Substitutions in a minibinder against a head-tail adaptor protein

The target is the head-tail adaptor protein from Microbacteriaceae.

Target sequence: MITGAVARHTIARERPAMVDDNRGGTEADFTGVEPVDLPGWALDAGNTLADEQNRDGALIQWTARGPYGADVERHDRITVFGDQFQIDGAVRRQPGPSATTSHTILLLKMWEG

Starting binder sequence: SIDDQPVSKKTAEKLFEILDDHLINEKITESAQDNAIYFVEVIAEQTVKEAKKEVRAFVKWAKSKKSGYTKQDIKASMKFLKKIMKALNEQQ

Structure prediction before any mutation:
Amino acid sequence: MITGAVARHTIARERPAMVDDNRGGTEADFTGVEPVDLPGWALDAGNTLADEQNRDGALIQWTARGPYGADVERHDRITVFGDQFQIDGAVRRQPGPSATTSHTILLLKMWEG
Amino acid sequence: SIDDQPVSKKTAEKLFEILDDHLINEKITESAQDNAIYFVEVIAEQTVKEAKKEVRAFVKWAKSKKSGYTKQDIKASMKFLKKIMKALNEQQ
């Protein structure tokens, strides 16, 4: 359930270089990365998506809804209120009825770095 | 009529109540639920005039192929948006 007035927040994102992990895969490298401020985000505590059976809800600290064209990607590190988060799953782009009501959804869980 | 006043706190509370009922009582897709949530979050911070414009845009868009809405999504959304418009019209 969602209630009350919505304040808009600025989050910060750090875009890593994806580097070889020497095991045939890749890993994120945040060395030297400068954060980029992304304004316009509504933040709800926990997971507010319709999936009421999502057992990962206790792991999701924030559901963030912001501009449709926001410059975020799957592996970005997100700072909200001074704490670092990772994006759980995909960056979700939700087309809406108008440009103003189209949005991006991020499920944010605590950064395990 | 044109209304330049912001959506009041009392009206915003009504809009969120209408949203909650919509999400609880209708069997609609996740996409339709997410759109309704963000829609109310946006219009609660607008003027009444702007909010009504967004309602009209949503009505048109939901019926279009662009929305990808199911028949149930459209049906539920029309009831929801009618209630939203009524609440906006009742603001003093």

Every structure and outcome here is a computed prediction rather than a measurement.

The binder's Glu45 rests against target Val6. Would Glu45Lys be a stronger or a weaker candidate for binding? Neither; it is predicted to be about equivalent. Lys45 only grazes Val6, suggesting that this contact matters little. The starting sequence remains the working design, the best so far, on which each variant is built and judged.

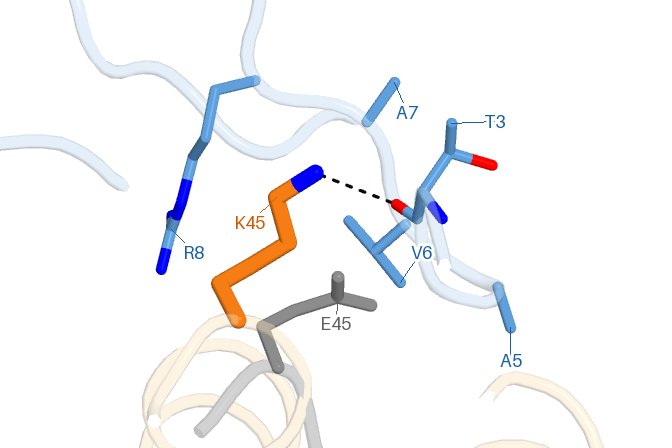
Glu45Lys near target Val6 and Arg8, with the old side chain gray, the new one orange and target residues blue. These views use one predicted model apiece and draw its polar contacts as dashes; only those that persist from model to model count as bonds in the text.

Binder Asp34 and Phe58 touch target Ile105 and Pro97, respectively. Should Asp34Leu/Phe58Val be considered a gain-of-binding variant? No, predicted binding falls sharply. The binder cannot be placed reliably. A bulky, greasy residue at 34 or the missing ring at 58 could be responsible.

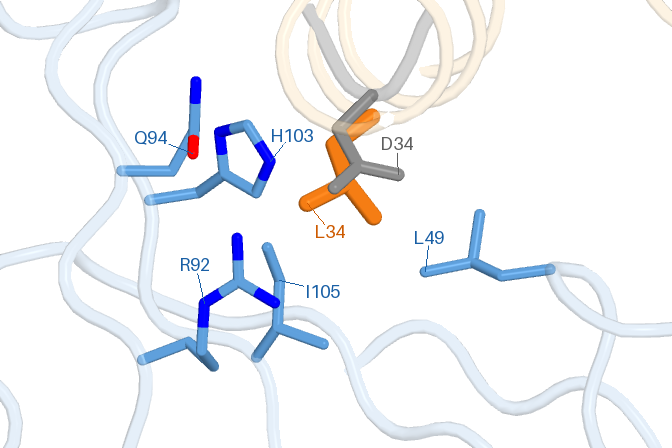
Asp34Leu near target Gln94, His103 and Ile105.

Binder Gln33 just brushes target Ala50, as Ala57 does target Pro97. Would Gln33Asn/Ala57Leu be expected to raise or lower binding? Neither; it would likely leave binding unchanged. Both new side chains stay at the fringe of the interface, which may explain the tolerance.

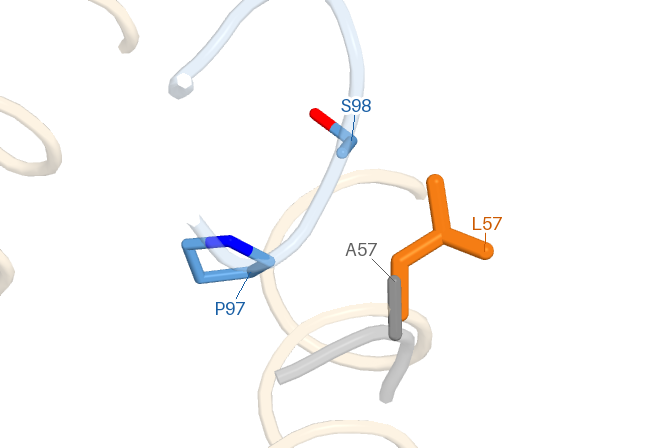
Ala57Leu beside target Pro97 and Ser98.

Binder Glu54 hydrogen-bonds to target Ser98, while Trp61 lies against target Gly96 and Pro97 and bonds to the Gly96 backbone. What happens to binding in Glu54Ser/Trp61His? It is predicted to go down. With no dependable model of the complex, the contacts cannot explain why.

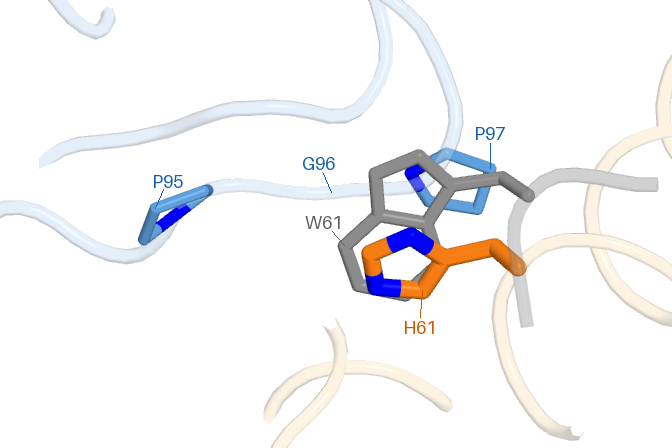
Trp61His beside target Pro95, Gly96 and Pro97.

The binder's Phe58 ring sits on target Pro97. What verdict would you give Phe58Trp? Neutral; modelled binding is flat. Trp58 keeps the contact, consistent with the way aromatic faces generally stack against proline.

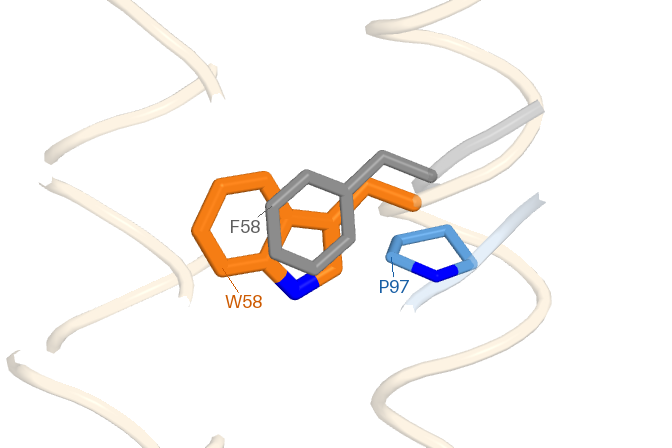
Phe58Trp next to target Pro97.

Binder Glu30 forms a salt bridge with target Arg92, and Trp61 covers target Gly96 and Pro97. Does Glu30Ser/Trp61Ser still hold on as well as before? Yes, about as well, by prediction. Ser30 meets target Ala50 and Asp51, while Ser61 touches target Pro97 and Ser98 and hydrogen-bonds to the Pro97 backbone. These contacts may offset those lost, which include binder Glu54's hydrogen bond.

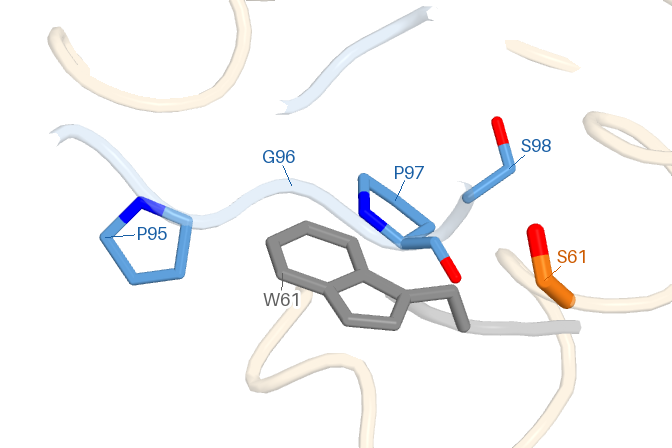
Trp61Ser near target Gly96, Pro97 and Ser98.

Binder Ile37 contacts target Ile2, and Val42 contacts target Thr101. Would Ile37Met/Val42Asn be a stronger or a weaker candidate? Much weaker, the prediction suggests. No trustworthy binding arrangement emerges. Polar asparagine may fit poorly where valine packed, but its effect cannot be separated from methionine's.

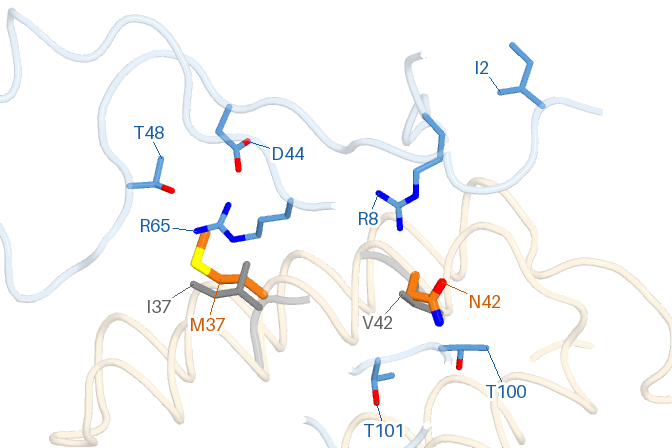
Ile37Met/Val42Asn with target Ile2, Arg65 and Thr101.

Binder Tyr38 nestles among target Arg65, Thr101 and His103, while Phe58 meets target Pro97. Should Tyr38Leu/Phe58Asn count as a gain-of-binding variant? No, the computed loss is large. The binder's placement becomes uncertain, plausibly because two aromatic packing surfaces disappear together.

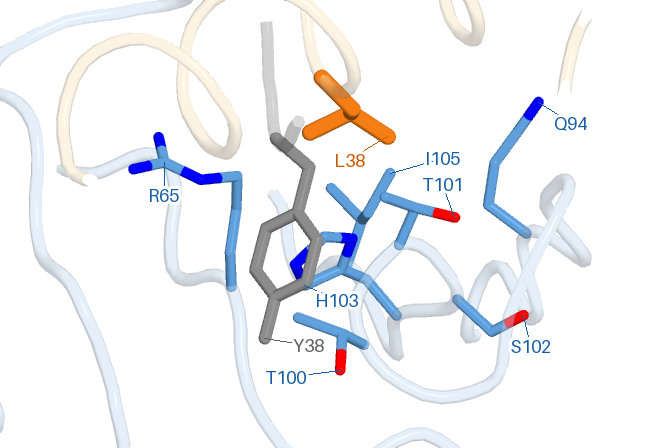
Tyr38Leu among target Arg65, Thr101 and His103.

Binder Glu30 pairs with target Arg92, and Asp34 lies against target Ile105. Would Glu30Gln/Asp34Ser be expected to raise or lower binding? Raise it greatly, according to the prediction. Gln30 touches target Leu49 and hydrogen-bonds to Asp51 and Arg92, and Ser34 bonds to target His103, although binder Asn35 loses its bond to target Gln94. A small hydroxyl at 34 and less negative charge near Asp51 may each help. This variant becomes the working design.

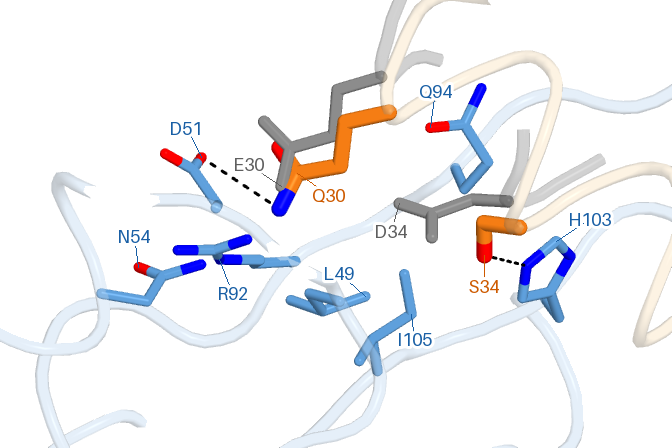
Glu30Gln/Asp34Ser with target Leu49, Asp51, Arg92 and His103.

Binder Asn35 now leans on target Gln94, and Ala57 skims target Pro97. What happens to binding in Asn35Leu/Ala57Arg? It is expected to drop. Leu35 contacts target Gly96, Pro97 and Thr101 instead, Arg57 stays peripheral, and binder Trp61 loses its hydrogen bond. Leucine may disturb the fit against this target loop, though neither substitution is tested alone.

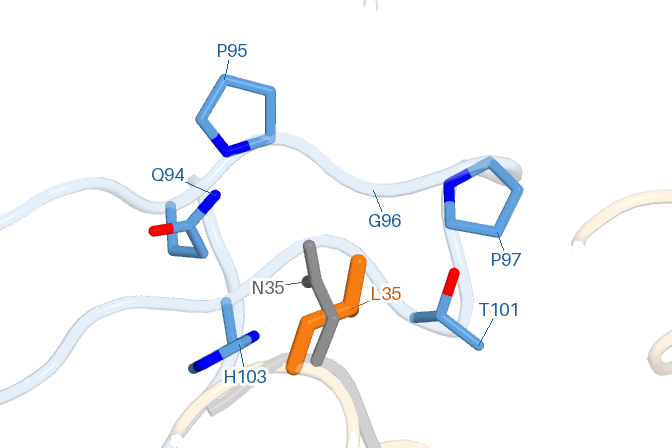
Asn35Leu near target Gln94, Gly96, Pro97 and Thr101.

Binder Gln30 hydrogen-bonds to target Asp51 and Arg92, and Phe58 still rests on target Pro97. What verdict would you give Gln30Glu/Phe58Tyr? Favourable; predicted binding goes up. Glu30 regains the Arg92 salt bridge, and Tyr58 keeps a ring on Pro97. Either could contribute, and both pass into the working design.

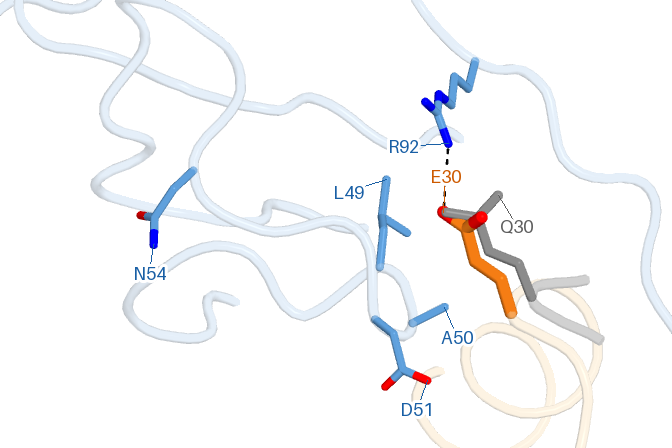
Gln30Glu near target Leu49, Asp51 and Arg92.

Lys9, in the binder's first helix, has no lasting contact with the target. Does Lys9Ile hold on as well as the working design? Yes, about as well in the model. Ile9 also finds no steady partner, probably explaining the indifference.

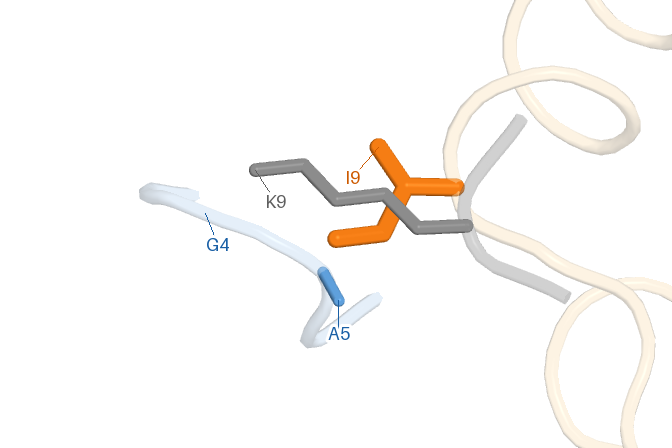
Lys9Ile with target Gly4 and Ala5.

Binder Glu41 sits against target Ala42. Would Glu41His be a stronger or a weaker candidate? Stronger, by prediction. His41 keeps that contact and reaches target Arg8, while binder Ser31 and Tyr38 gain hydrogen bonds to target Gln94 and Gly40, respectively. Removing a negative charge may help, since Glu41 lies near target Asp44 in the starting model. His41 joins the working design.

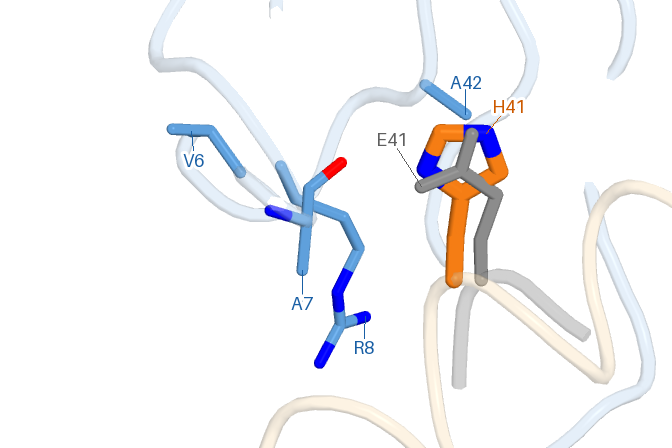
Glu41His beside target Arg8 and Ala42.

Binder Tyr38 now hydrogen-bonds to target Arg8 and the Gly40 backbone, and contacts target Arg65, Gly66, Thr101 and His103. Binder Ala57 hardly reaches target Pro97. Is Tyr38Gln/Ala57Ile a gain-of-binding variant? No, it is predicted to lose binding. Gln38 lacks both hydrogen bonds and the Gly66 contact. Ile57 remains marginal, so losing tyrosine is the likelier cause.

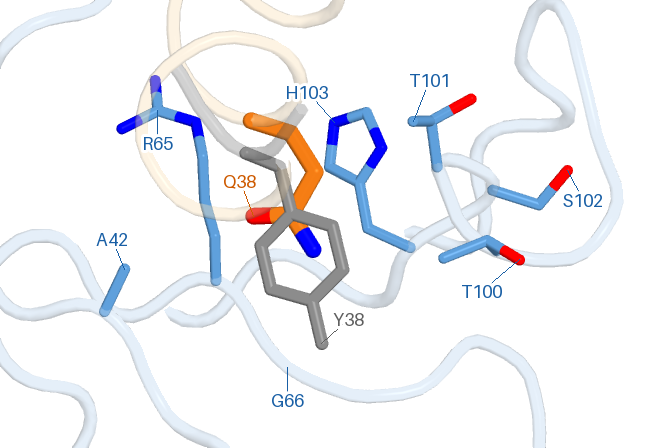
Tyr38Gln among target Arg65, Gly66, Thr101 and His103.

The working design retains Tyr38, with its bonds to target Arg8 and Gly40. Would Tyr38Glu alone be expected to raise or lower binding? Lower it, most likely. Glu38 forms a salt bridge with Arg8 but loses target Gly40 and Gly66, and binder Ser31 and Asn35 give up hydrogen bonds to target Gln94. A charge pair apparently cannot replace tyrosine's ring and hydroxyl.

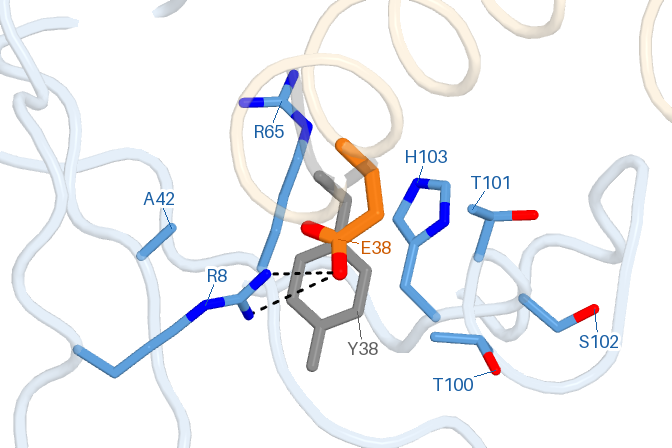
Tyr38Glu near target Arg8, Arg65 and His103.

Binder Ser31 hydrogen-bonds to target Gln94, and Ser34 to target Arg65 and His103. What happens to binding in Ser31Gln/Ser34Thr? It is predicted to stay put. Gln31 loses the Gln94 bonds, while Thr34 preserves serine's bonds and adds packing against target Gln94, His103 and Ile105. The loss and gain may cancel.

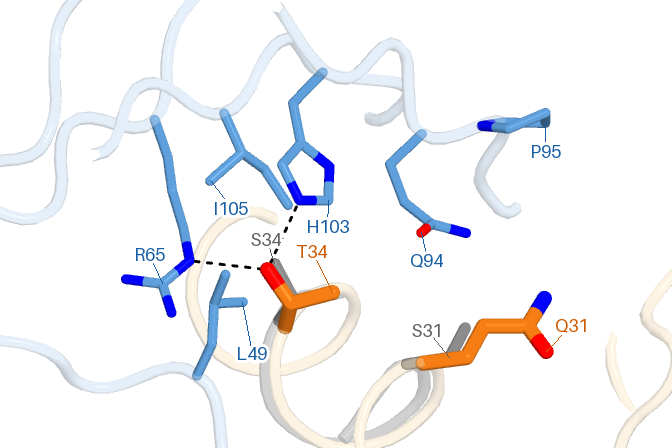
Ser31Gln/Ser34Thr with target Arg65, Gln94, His103 and Ile105.

Binder Glu30 touches target Leu49 and pairs with Arg92, but lies near the target's like-charged Asp51. What verdict would you give Glu30Ile? Neutral; computed binding is about level. Ile30 keeps only the Leu49 contact, perhaps shedding attraction and repulsion in similar measure.

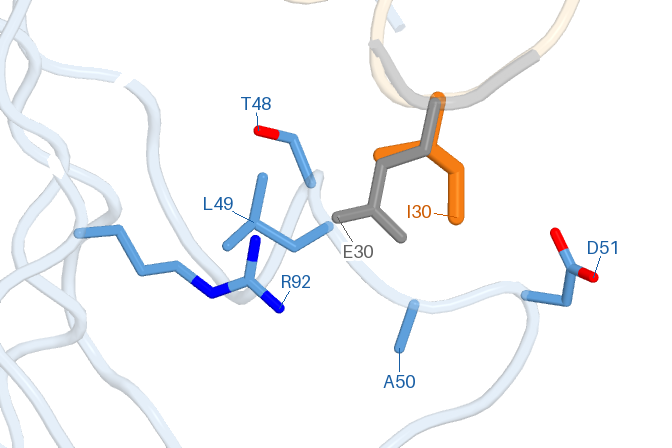
Glu30Ile near target Leu49, Asp51 and Arg92.

Binder Glu30 bridges to target Arg92, and His41 contacts target Arg8 and Ala42. Does Glu30Lys/His41Ser still hold on as well as before? Yes, its predicted hold is similar. Lys30 forms a salt bridge with target Asp51 and bonds to the Ala50 backbone, while Ser41 still touches Arg8. With both charges nearby, position 30 seems able to switch partners. The working design is unchanged.

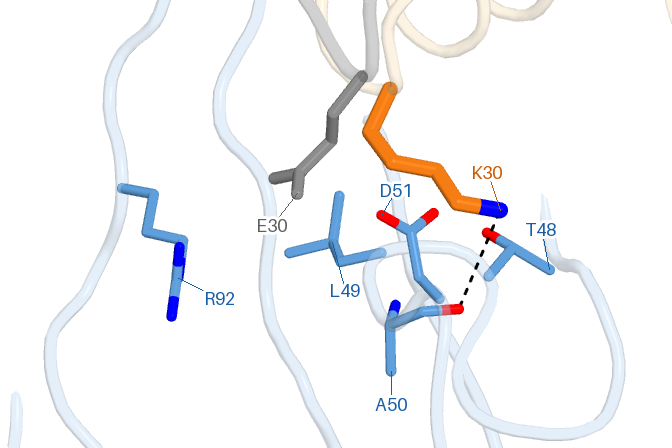
Glu30Lys near target Ala50, Asp51 and Arg92.

The best design overall carries Asp34Ser/Glu41His/Phe58Tyr, with position 30 back at glutamate, and is predicted to bind far better than the start.

Final binder sequence: SIDDQPVSKKTAEKLFEILDDHLINEKITESAQSNAIYFVHVIAEQTVKEAKKEVRAYVKWAKSKKSGYTKQDIKASMKFLKKIMKALNEQQ

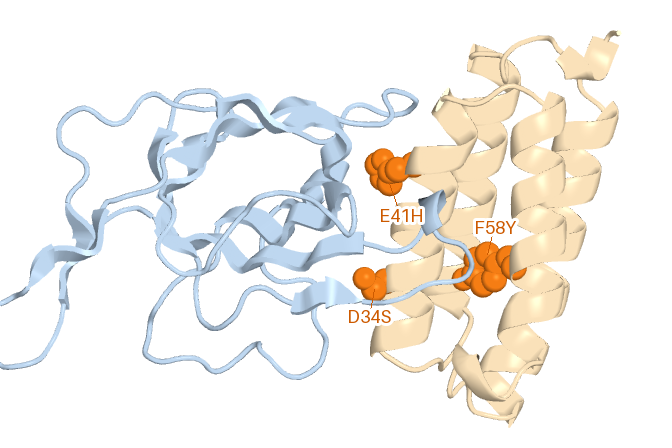
The final complex, with the target pale blue, the binder pale orange and side chains that differ from the start as orange spheres.

The predictions favour a binder whose second helix lies against the target's strands and neighbouring loops. Tyrosine at 38 is central, combining broad packing with hydrogen bonds to target Arg8 and Gly40. Around it, they favour serine or threonine at 34, facing target Arg65 and His103, and histidine over glutamate at 41, where serine may also serve. On the third helix, they favour an aromatic ring at 58 against target Pro97. Binder position 30 accepts varied chemistry.

The clearest thing to avoid is trading Tyr38 for a non-aromatic residue. The predictions also disfavour leucine at 34 or 35, valine or asparagine at 58, Ile37Met/Val42Asn and Glu54Ser/Trp61His, though these warnings all come from paired substitutions whose individual effects remain uncertain.